# Design review: an antibody Fv against an Ornithinimicrobium PqqD family protein

The target was an HPr-rel-A system PqqD family protein from Ornithinimicrobium, or possibly one domain of it.

Target sequence: MSGAGDAKEQTSTWQRDPAWGVADRPEEGDHGGRVYVAPLDTGIIHVLAGPAAVVCRGALAGHDVDAIREVAARELDVERDDVDPAAVRELLDELVSMGLLRRG

Starting Fv: VH: QVQLVQSGAEVKKPGASVKVSCKASGYTFTDHNMHWVRQAPGQRPEWMGWIGPDYGKTKYSQKFQDRVNLTRDTSASTVFMELINLRFEDTAIYYCIRGQQFDPWGQGTLVTVSS VL: EIVLTQSPLSLPVTLGQPASISCRSSQDLPPLFGFYYFNWFQQRPGQSPRRLIYKGSNLDSGVPDRFSGSGSGTDFTLRISRVEAEDIGVYYCMQAFSNPPTFGQGTRLEIK

Modelled complex:
């Protein structure tokens, strides 16, 4: 039991909650583009920019934290070590708390 | 050592196009974005856009997005910047710059637009 | 887009004296994941710009330690503790927090 080679892989990834709409505009606005998100029931638009936009984009692409860091670094044109994994997790927790993301 | 070597100076008429090459060496070409910046005589540098190593992704300055095209040849470690519908105010030195904090810069390519 | 305003635009300095160049941003520049995407460049006559300072205060390899960078928010400063003849040129600040990346107007340093 213990030590089996391939334990069922826990996906530390995220998905959009289907109660939310998303429009990704990577070419708009500030560094990292913009991601527009809204609950379908209220239609109130939230605008994600900068680190929040690139982390959200990576999460919606199905990436885990390490892959989000790599994609964010390329999008923001910074070094991978500049993208603190704790800061990425904090942003992801905020996006889950607001209801946009579900843990996958 | 990291080097960015650009193609030679160009003289063009208004309405023409120019294509500047930038050959990279001394680092893993696919690990860095490549930026393009121009500097008109006596002016500050002005960012034009970048091209990424992943899937050829590009970002363009709003000012240039209708006239600039960035492409790459990964097998030759080379990036190309094409600017179309040239105007007199496009006279400038054009630089390629390795991403991740803008270092190093290429030697520059003077493009002169004159009638 | 973010406007960077340098002061002074012309800086005549006696050899061996300190020099200070200020760069002010039109908006607050919050750190990206805890760092400032803010650089200083030196452009000697007829040459490409050379990076001196990155991330606001990190001295680039091969740059003399008489150069230093500081600042946060809207106000950033480049200091030269003792100006040498080789320091003649134009100095630019740059931000890349927001697209497009933008540069200051430049400060021309000359020996008087």
């Amino acid at each position: 039991m213990s030590g089996a080679g391939d334990a069922k892989e826990q996906t530390s990834t995220w998905q959009r909650d289907p109660a939310w709409g998303v429009a990704d505009r990577p070419e708009e606005g500030d560094h990292g583009g913009r991601v527009y998100v809204a609950p379908l029931d209220t239609g109130i638009i939230h605008v994600l920019a900068g680190p929040a936009a690139v982390v959200c984009r990576g999460a919606l692409a199905g990436h885990d934290v390490d892959a989000i860091r790599e994609v964010a670094a390329r999008e923001l044109d910074v070094e991978r070590d500049d993208v603190d994994p704790a800061a990425v997790r904090e942003l992801l927790d905020e996006l889950v708390s607001m209801g946009l993301l579900r843990r996958g | 050592q990291v080097q960015l070597v650009q193609s030679g100076a160009e003289v063009k008429k208004p309405g023409a196009s120019v294509k500047v090459s930038c050959k990279a060496s001394g680092y893993t070409f696919t690990d860095h974005n490549m930026h393009w910046v121009r500097q008109a005589p006596g002016q500050r540098p002005e960012w034009m856009g970048w091209i990424g190593p992943d899937y050829g992704k590009t970002k363009y300055s709003q000012k240039f997005q209708d006239r600039v095209n960035l492409t790459r040849d990964t097998s030759a470690s080379t990036v190309f910047m094409e600017l179309i519908n040239l105007r007199f105010e496009d006279t400038a030195i054009y630089y390629c710059i390795r991403g991740q904090q803008f270092d190093p810069w290429g030697q520059g390519t003077l493009v002169t637009v004159s009638s | 887009e973010i406007v960077l305003t340098q002061s002074p635009l012309s800086l005549p300095v006696t050899l061996g004296q300190p020099a200070s160049i200020s760069c002010r941003s039109s908006q607050d520049l919050p750190p990206l994941f805890g760092f400032y995407y803010f650089n200083w460049f030196q452009q000697r006559p007829g040459q490409s710009p050379r990076r001196l300072i990155y991330k606001g205060s990190n001295l680039d390899s091969g740059v003399p330690d008489r150069f230093s960078g500081s600042g946060s928010g809207t106000d950033f400063t480049l200091r030269i503790s003792r100006v040498e003849a080789e320091d003649i040129g134009v100095y630019y600040c740059m931000q890349a927090f927001s697209n497009p990346p933008t540069f200051g107007q430049g400060t021309r340093l000359e020996i008087k």

The site combined nonpolar helix residues, including Pro51, Val54, Val55, Leu76 and Ala87, with a loop carrying Asp30 and His31 and an acid-rich stretch from Glu75 to Asp84. Antibody residues are marked heavy or light, and unmarked ones belong to the target. Numbering is sequential along each chain.

Every structure and binding outcome here was predicted, and none was measured. Each trial was compared with the baseline, the best design up to that point.

## Trial 1

Mutating light phenylalanine 33 to histidine weakened predicted binding. In CDR-L1, the phenylalanine had rested against Pro51, Val55, Leu76, Val83, Ala87, Val88 and Leu91. The variant could not be placed reliably, but a polar ring probably suited this hydrophobic patch poorly.

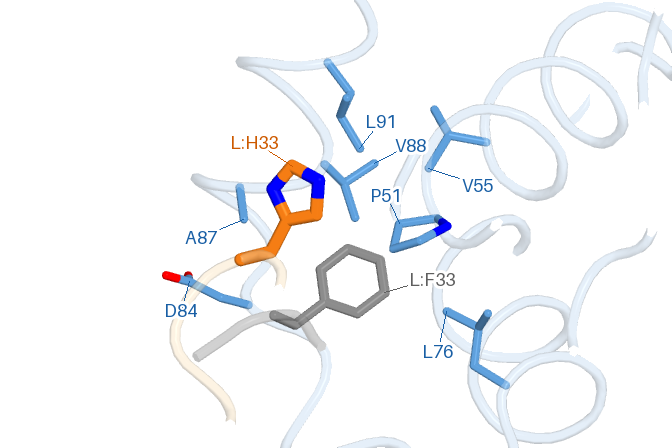
Light phenylalanine 33 to histidine near Pro51, Val55 and Leu91, with the old side chain gray, the new one orange and target residues blue. Each close-up shows one of several predicted models, with close polar atoms joined by dashes; the text counts only contacts that most of the models share.

## Trial 2

Light lysine 55 to aspartate was computed to be unfavorable. The CDR-L2 lysine had formed a salt bridge with Asp82. Reversing its charge plausibly replaced attraction with repulsion, although the new pose was too uncertain to show this.

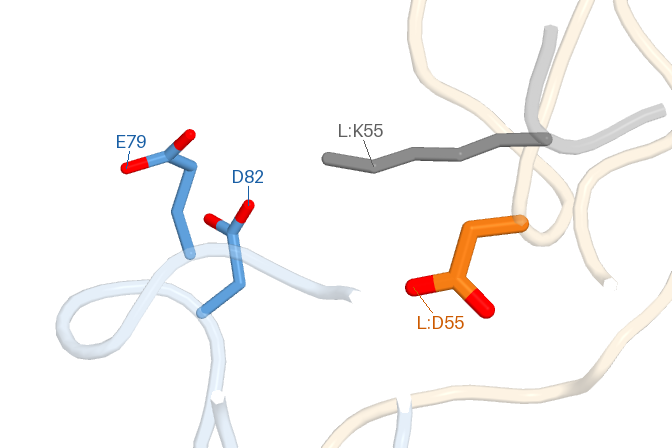
Light lysine 55 to aspartate, with Glu79 and Asp82.

## Trial 3

Four light mutations came together: phenylalanine 33 to tryptophan, phenylalanine 35 to leucine, phenylalanine 97 to tyrosine and serine 98 to tyrosine. Predicted affinity fell. Besides the hydrophobic patch, the affected contacts included light Phe35 against Val78 and Asp82, and a hydrogen bond from light Ser98 to Asp30. No dependable pose emerged, and no single mutation could be blamed.

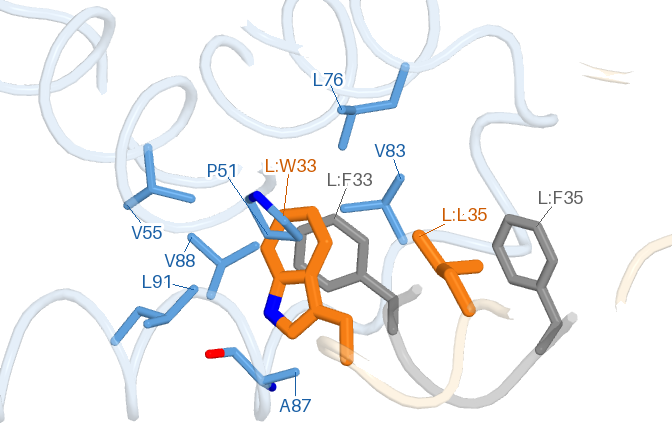
Light phenylalanine 33 to tryptophan and phenylalanine 35 to leucine, with Pro51, Leu76 and Val83.

## Trial 4

With light phenylalanine 33 to arginine, the Fv was predicted to bind more weakly. Its placement was unresolved, but burying a charge among the phenylalanine's nonpolar neighbors would likely be costly.

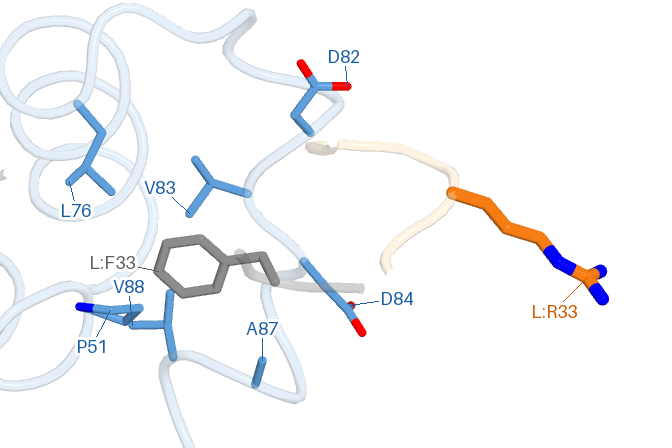
Light phenylalanine 33 to arginine, overlaid on the baseline pose near Pro51, Val83 and Asp84.

## Trial 5

Heavy aspartate 54 to valine lowered predicted affinity. This CDR-H2 aspartate had no consistent target contact and the variant had no trustworthy pose, so contacts did not explain the loss.

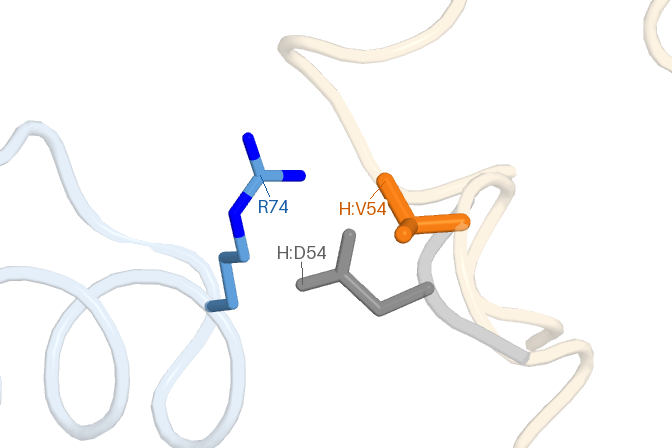
Heavy aspartate 54 to valine, overlaid on the baseline pose near Arg74.

## Trial 6

Light phenylalanine 33 to leucine strengthened predicted binding and gave a new baseline. Leucine kept Pro51, Val55, Val83, Ala87 and Val88, gave up Leu76 and Leu91, and gained a backbone-to-backbone hydrogen bond with Asp84. Light Phe35 now reached Leu76, and light Asn99 hydrogen-bonded to Asp30. A smaller side chain that was still hydrophobic may have let the loop settle more closely.

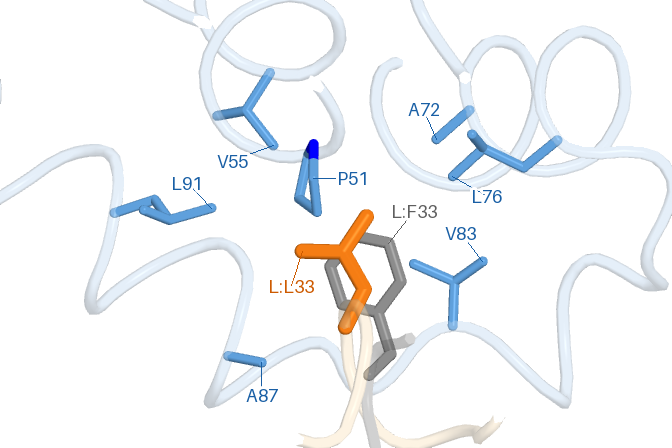
Light phenylalanine 33 to leucine, with Pro51, Val55, Val83 and Ala87.

## Trial 7

Heavy lysine 57 to asparagine and lysine 59 to glutamine were combined with light leucine 33 to phenylalanine and phenylalanine 97 to tyrosine. Predicted binding was much weaker. Heavy Lys57 had lain against Glu27, while heavy Lys59 and light Phe97 had only grazed the same target loop. Undoing the leucine may have contributed, but the pose was uncertain and the effects inseparable.

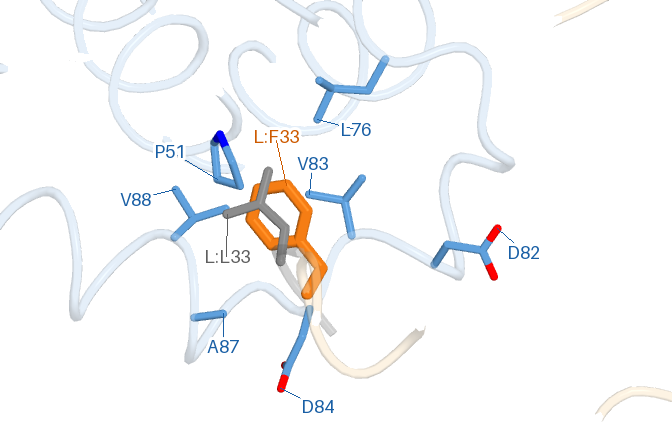
Light leucine 33 to phenylalanine, with Pro51, Val83 and Asp84.

## Trial 8

Heavy asparagine 33 to lysine, lysine 57 to arginine and glutamine 100 to arginine accompanied light asparagine 99 to tyrosine. Predicted affinity rose, and all four entered the baseline.

Heavy Lys33 touched Asp77 and hydrogen-bonded to the Glu75 backbone, where asparagine had made no lasting contact. Heavy position 57 traded Glu27 for a salt bridge with Glu75, and heavy position 100 traded His31 and Asp77 for one with Glu79. Light Tyr99 kept the backbone hydrogen bond to Asp30, lost asparagine's other bond there and added contact with His31. Heavy Gln101 also engaged Asp77 and Val78, while heavy His32 lost its Asp77 bond. Extra positive charge plausibly suited this acidic surface, though no mutation was tested alone.

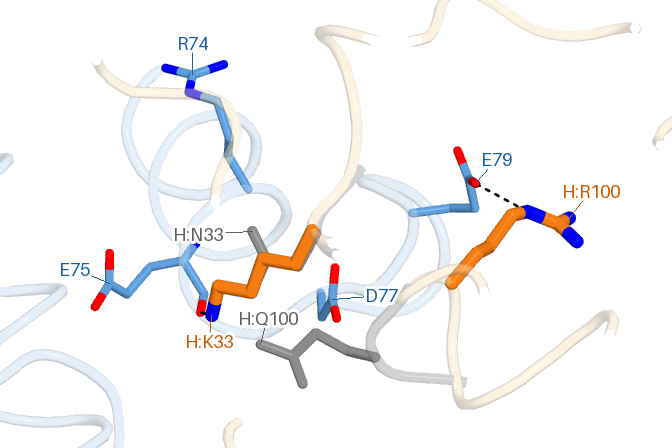
Heavy glutamine 100 to arginine and asparagine 33 to lysine near Glu75, Asp77 and Glu79, with the old binder overlaid on the new pose.

## Trial 9

Heavy lysine 59 to glutamine was computed to be unfavorable. In this baseline the lysine hydrogen-bonded to the Gly29 backbone, whereas glutamine, perhaps too short, merely brushed Asp30. Heavy Lys33 and heavy Arg57 also lost their bonds to Glu75.

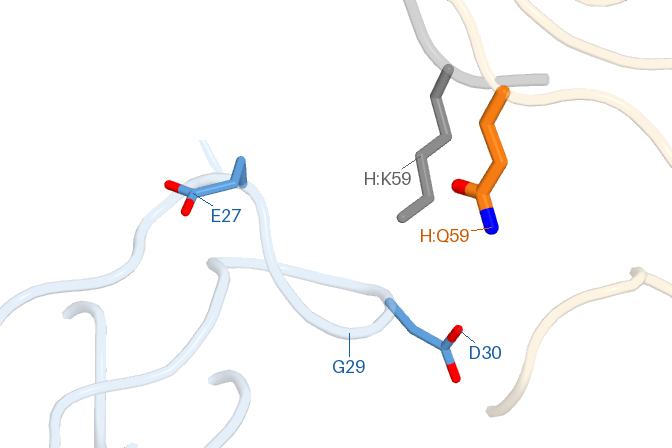
Heavy lysine 59 to glutamine, with Glu27, Gly29 and Asp30.

## Trial 10

Heavy histidine 32 to aspartate was joined by light proline 31 to serine, leucine 33 to phenylalanine and tyrosine 37 to phenylalanine. The variant was predicted to bind more weakly. The first two positions lacked stable contacts before and after. Light Phe33 touched more of the hydrophobic patch but lost the Asp84 backbone bond, and light Phe37 lacked the hydroxyl that had bonded to the Leu76 backbone. Either loss could have mattered, but neither was isolated here.

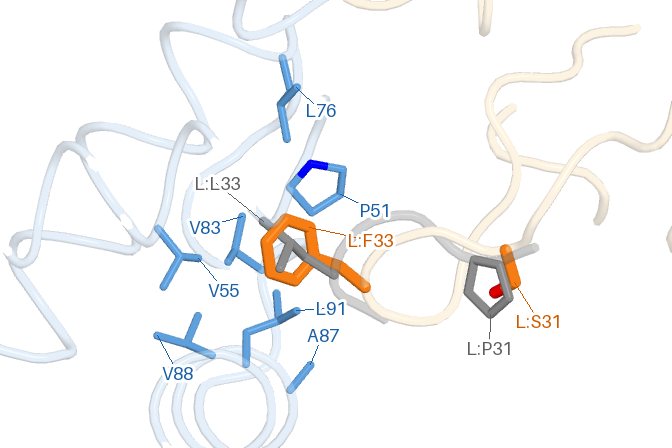
Light leucine 33 to phenylalanine and proline 31 to serine, with Pro51, Leu76 and Leu91.

## Trial 11

After heavy glycine 99 to aspartate, predicted affinity fell. The CDR-H3 glycine had only skimmed Asp77. Its replacement put a carboxylate beside that acid, probably causing repulsion, and heavy Gln101 lost its backbone bond there.

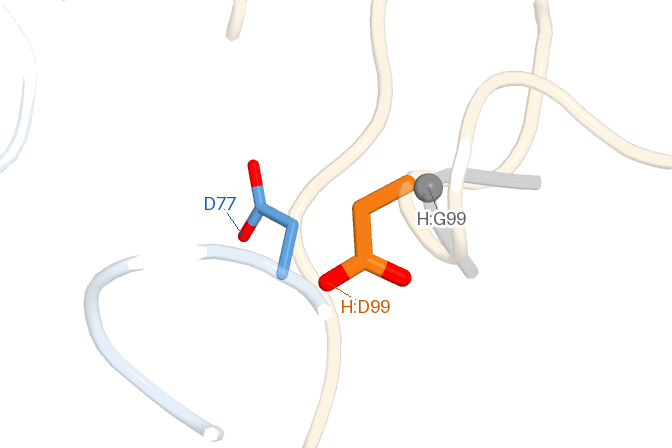
Heavy glycine 99 to aspartate, with Asp77.

## Trial 12

Light leucine 32 to phenylalanine was computed to be favorable and was carried forward. Leucine had met only Pro51, while the ring also reached His31, Gly50, Val54 and Leu76. Light Phe35 regained Asp82, and light Tyr37 settled against Leu76. The broader packing apparently outweighed the loss of the heavy Arg57 salt bridge and the heavy Gln101 backbone bond.

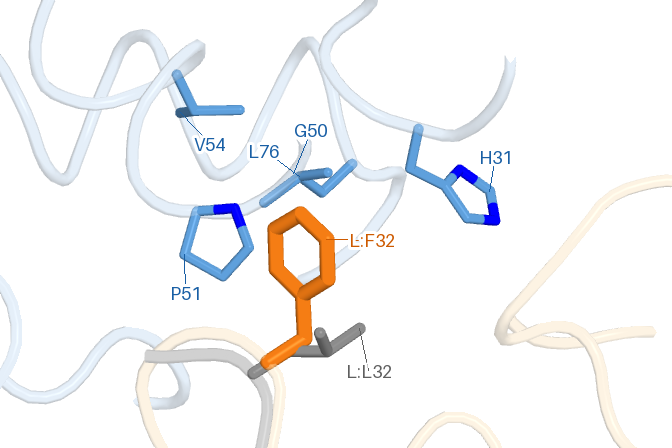
Light leucine 32 to phenylalanine, with His31, Gly50, Pro51, Val54 and Leu76.

## Trial 13

Light phenylalanine 32 to aspartate made predicted binding far weaker. Aspartate retained only Pro51, and light Tyr37 lost its hold on His31 and Leu76. A short, charged side chain presumably could not cover this largely nonpolar surface.

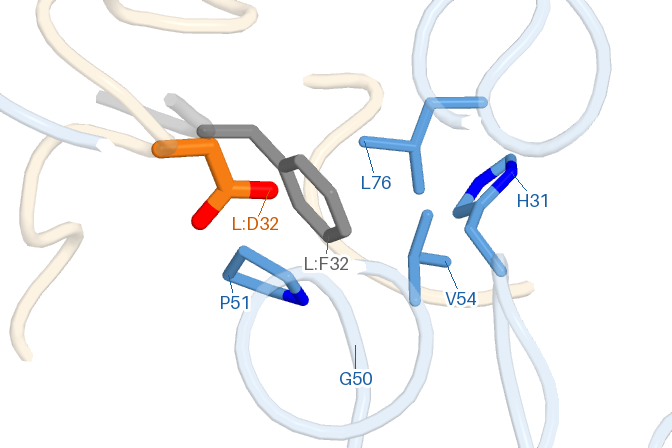
Light phenylalanine 32 to aspartate, with His31, Pro51, Val54 and Leu76.

## Trial 14

With light phenylalanine 32 to histidine, predicted affinity fell sharply. Contact again shrank to Pro51, suggesting that aromaticity was insufficient without phenylalanine's size and hydrophobicity.

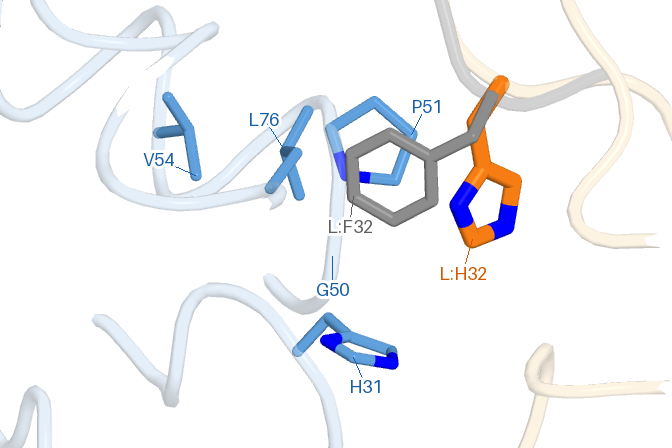
Light phenylalanine 32 to histidine, with His31, Pro51, Val54 and Leu76.

## Trial 15

Light phenylalanine 97 to leucine gave an Fv predicted to bind more tightly, which became the baseline. Both side chains made only glancing contact with Asp30 and His31 from CDR-L3, and light Tyr37 lost its packing against Leu76. These contacts did not account for the gain.

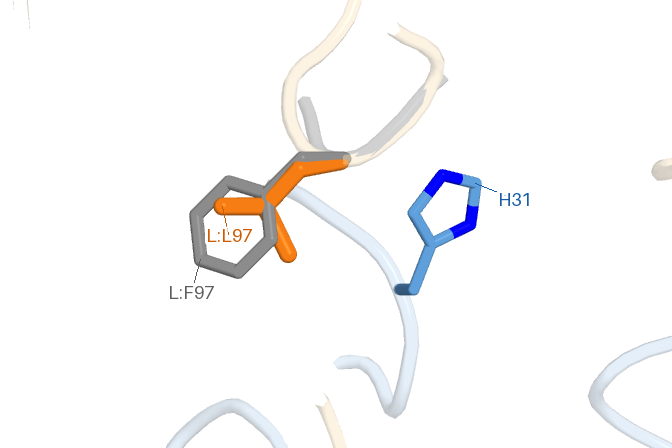
Light phenylalanine 97 to leucine, with His31.

## Trial 16

Light leucine 33 to arginine was computed to be strongly unfavorable. Leucine had contacted Pro51, Val54, Val55, Val83 and Ala87 and bonded to the Asp84 backbone. Arginine met only Pro51 and Leu91, the pose shifted, and light Phe32 lost His31 and Val54. The patch again appeared intolerant of charge.

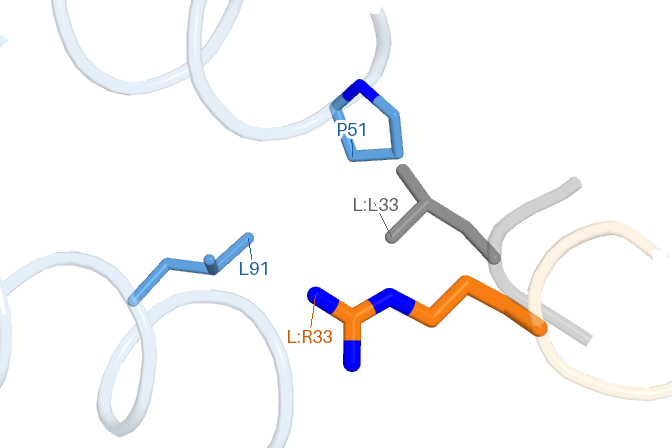
Light leucine 33 to arginine near Pro51 and Leu91, with the old binder overlaid on the new pose.

## Trial 17

Light leucine 33 to histidine greatly weakened predicted binding. Histidine kept only Pro51, the Fv moved, and light Phe32 lost Val54 and Leu76. A new salt bridge between heavy Asp54 and target Arg74 evidently did not compensate for the lost hydrophobic packing.

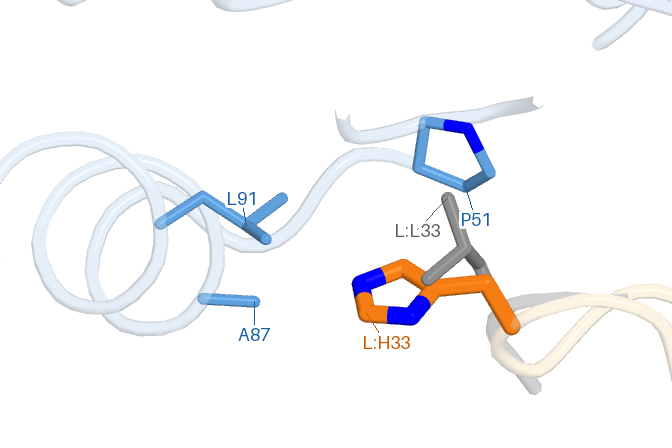
Light leucine 33 to histidine near Pro51, Ala87 and Leu91, with the old binder overlaid on the new pose.

## Trial 18

Light phenylalanine 35 to isoleucine left predicted affinity about the same and was not kept. Isoleucine retained Val78 and Asp82 and exchanged Leu76 for Val83, suggesting that a ring was dispensable here.

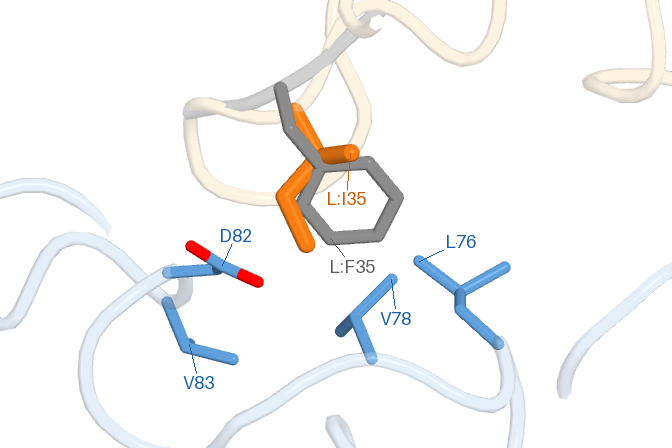
Light phenylalanine 35 to isoleucine, with Leu76, Val78, Asp82 and Val83.

## The final design and the target's preferences

The best design came from trial 15. It had a confidently modelled interface and far stronger predicted binding than the start. Its new residues were heavy Lys33, Arg57 and Arg100, and light Phe32, Leu33, Leu97 and Tyr99.

Final Fv: VH: QVQLVQSGAEVKKPGASVKVSCKASGYTFTDHKMHWVRQAPGQRPEWMGWIGPDYGRTKYSQKFQDRVNLTRDTSASTVFMELINLRFEDTAIYYCIRGRQFDPWGQGTLVTVSS VL: EIVLTQSPLSLPVTLGQPASISCRSSQDLPPFLGFYYFNWFQQRPGQSPRRLIYKGSNLDSGVPDRFSGSGSGTDFTLRISRVEAEDIGVYYCMQALSYPPTFGQGTRLEIK

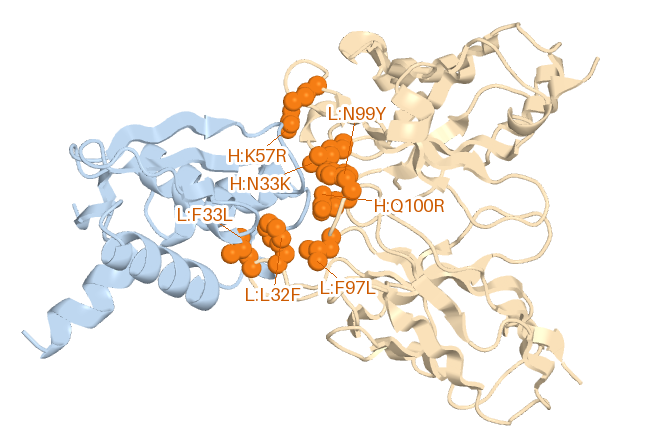
The final complex, with the target pale blue, the binder pale orange and side chains that differ from the start as orange spheres.

The predictions favored a hydrophobic CDR-L1: phenylalanine at light 32 spanning His31, Pro51 and Leu76, leucine at light 33 against Val55, Val83 and Ala87, and phenylalanine or isoleucine at light 35. They also preferred leucine at light 97, for unclear reasons.

Around this core they favored lysine at light 55 for Asp82 and at heavy 59 for the Gly29 backbone. Light Ala96, Ser98 and Tyr99 hydrogen-bonded to the target's Asp30 and His31, while heavy His32, Lys33 and Arg100 engaged its Asp77, though none was tested alone. Neither arginine salt bridge from trial 8 persisted, so neither appeared essential.

The predictions argued against acids facing Asp77 or Asp82 and, most strongly, against polar or charged side chains at light 32 and 33.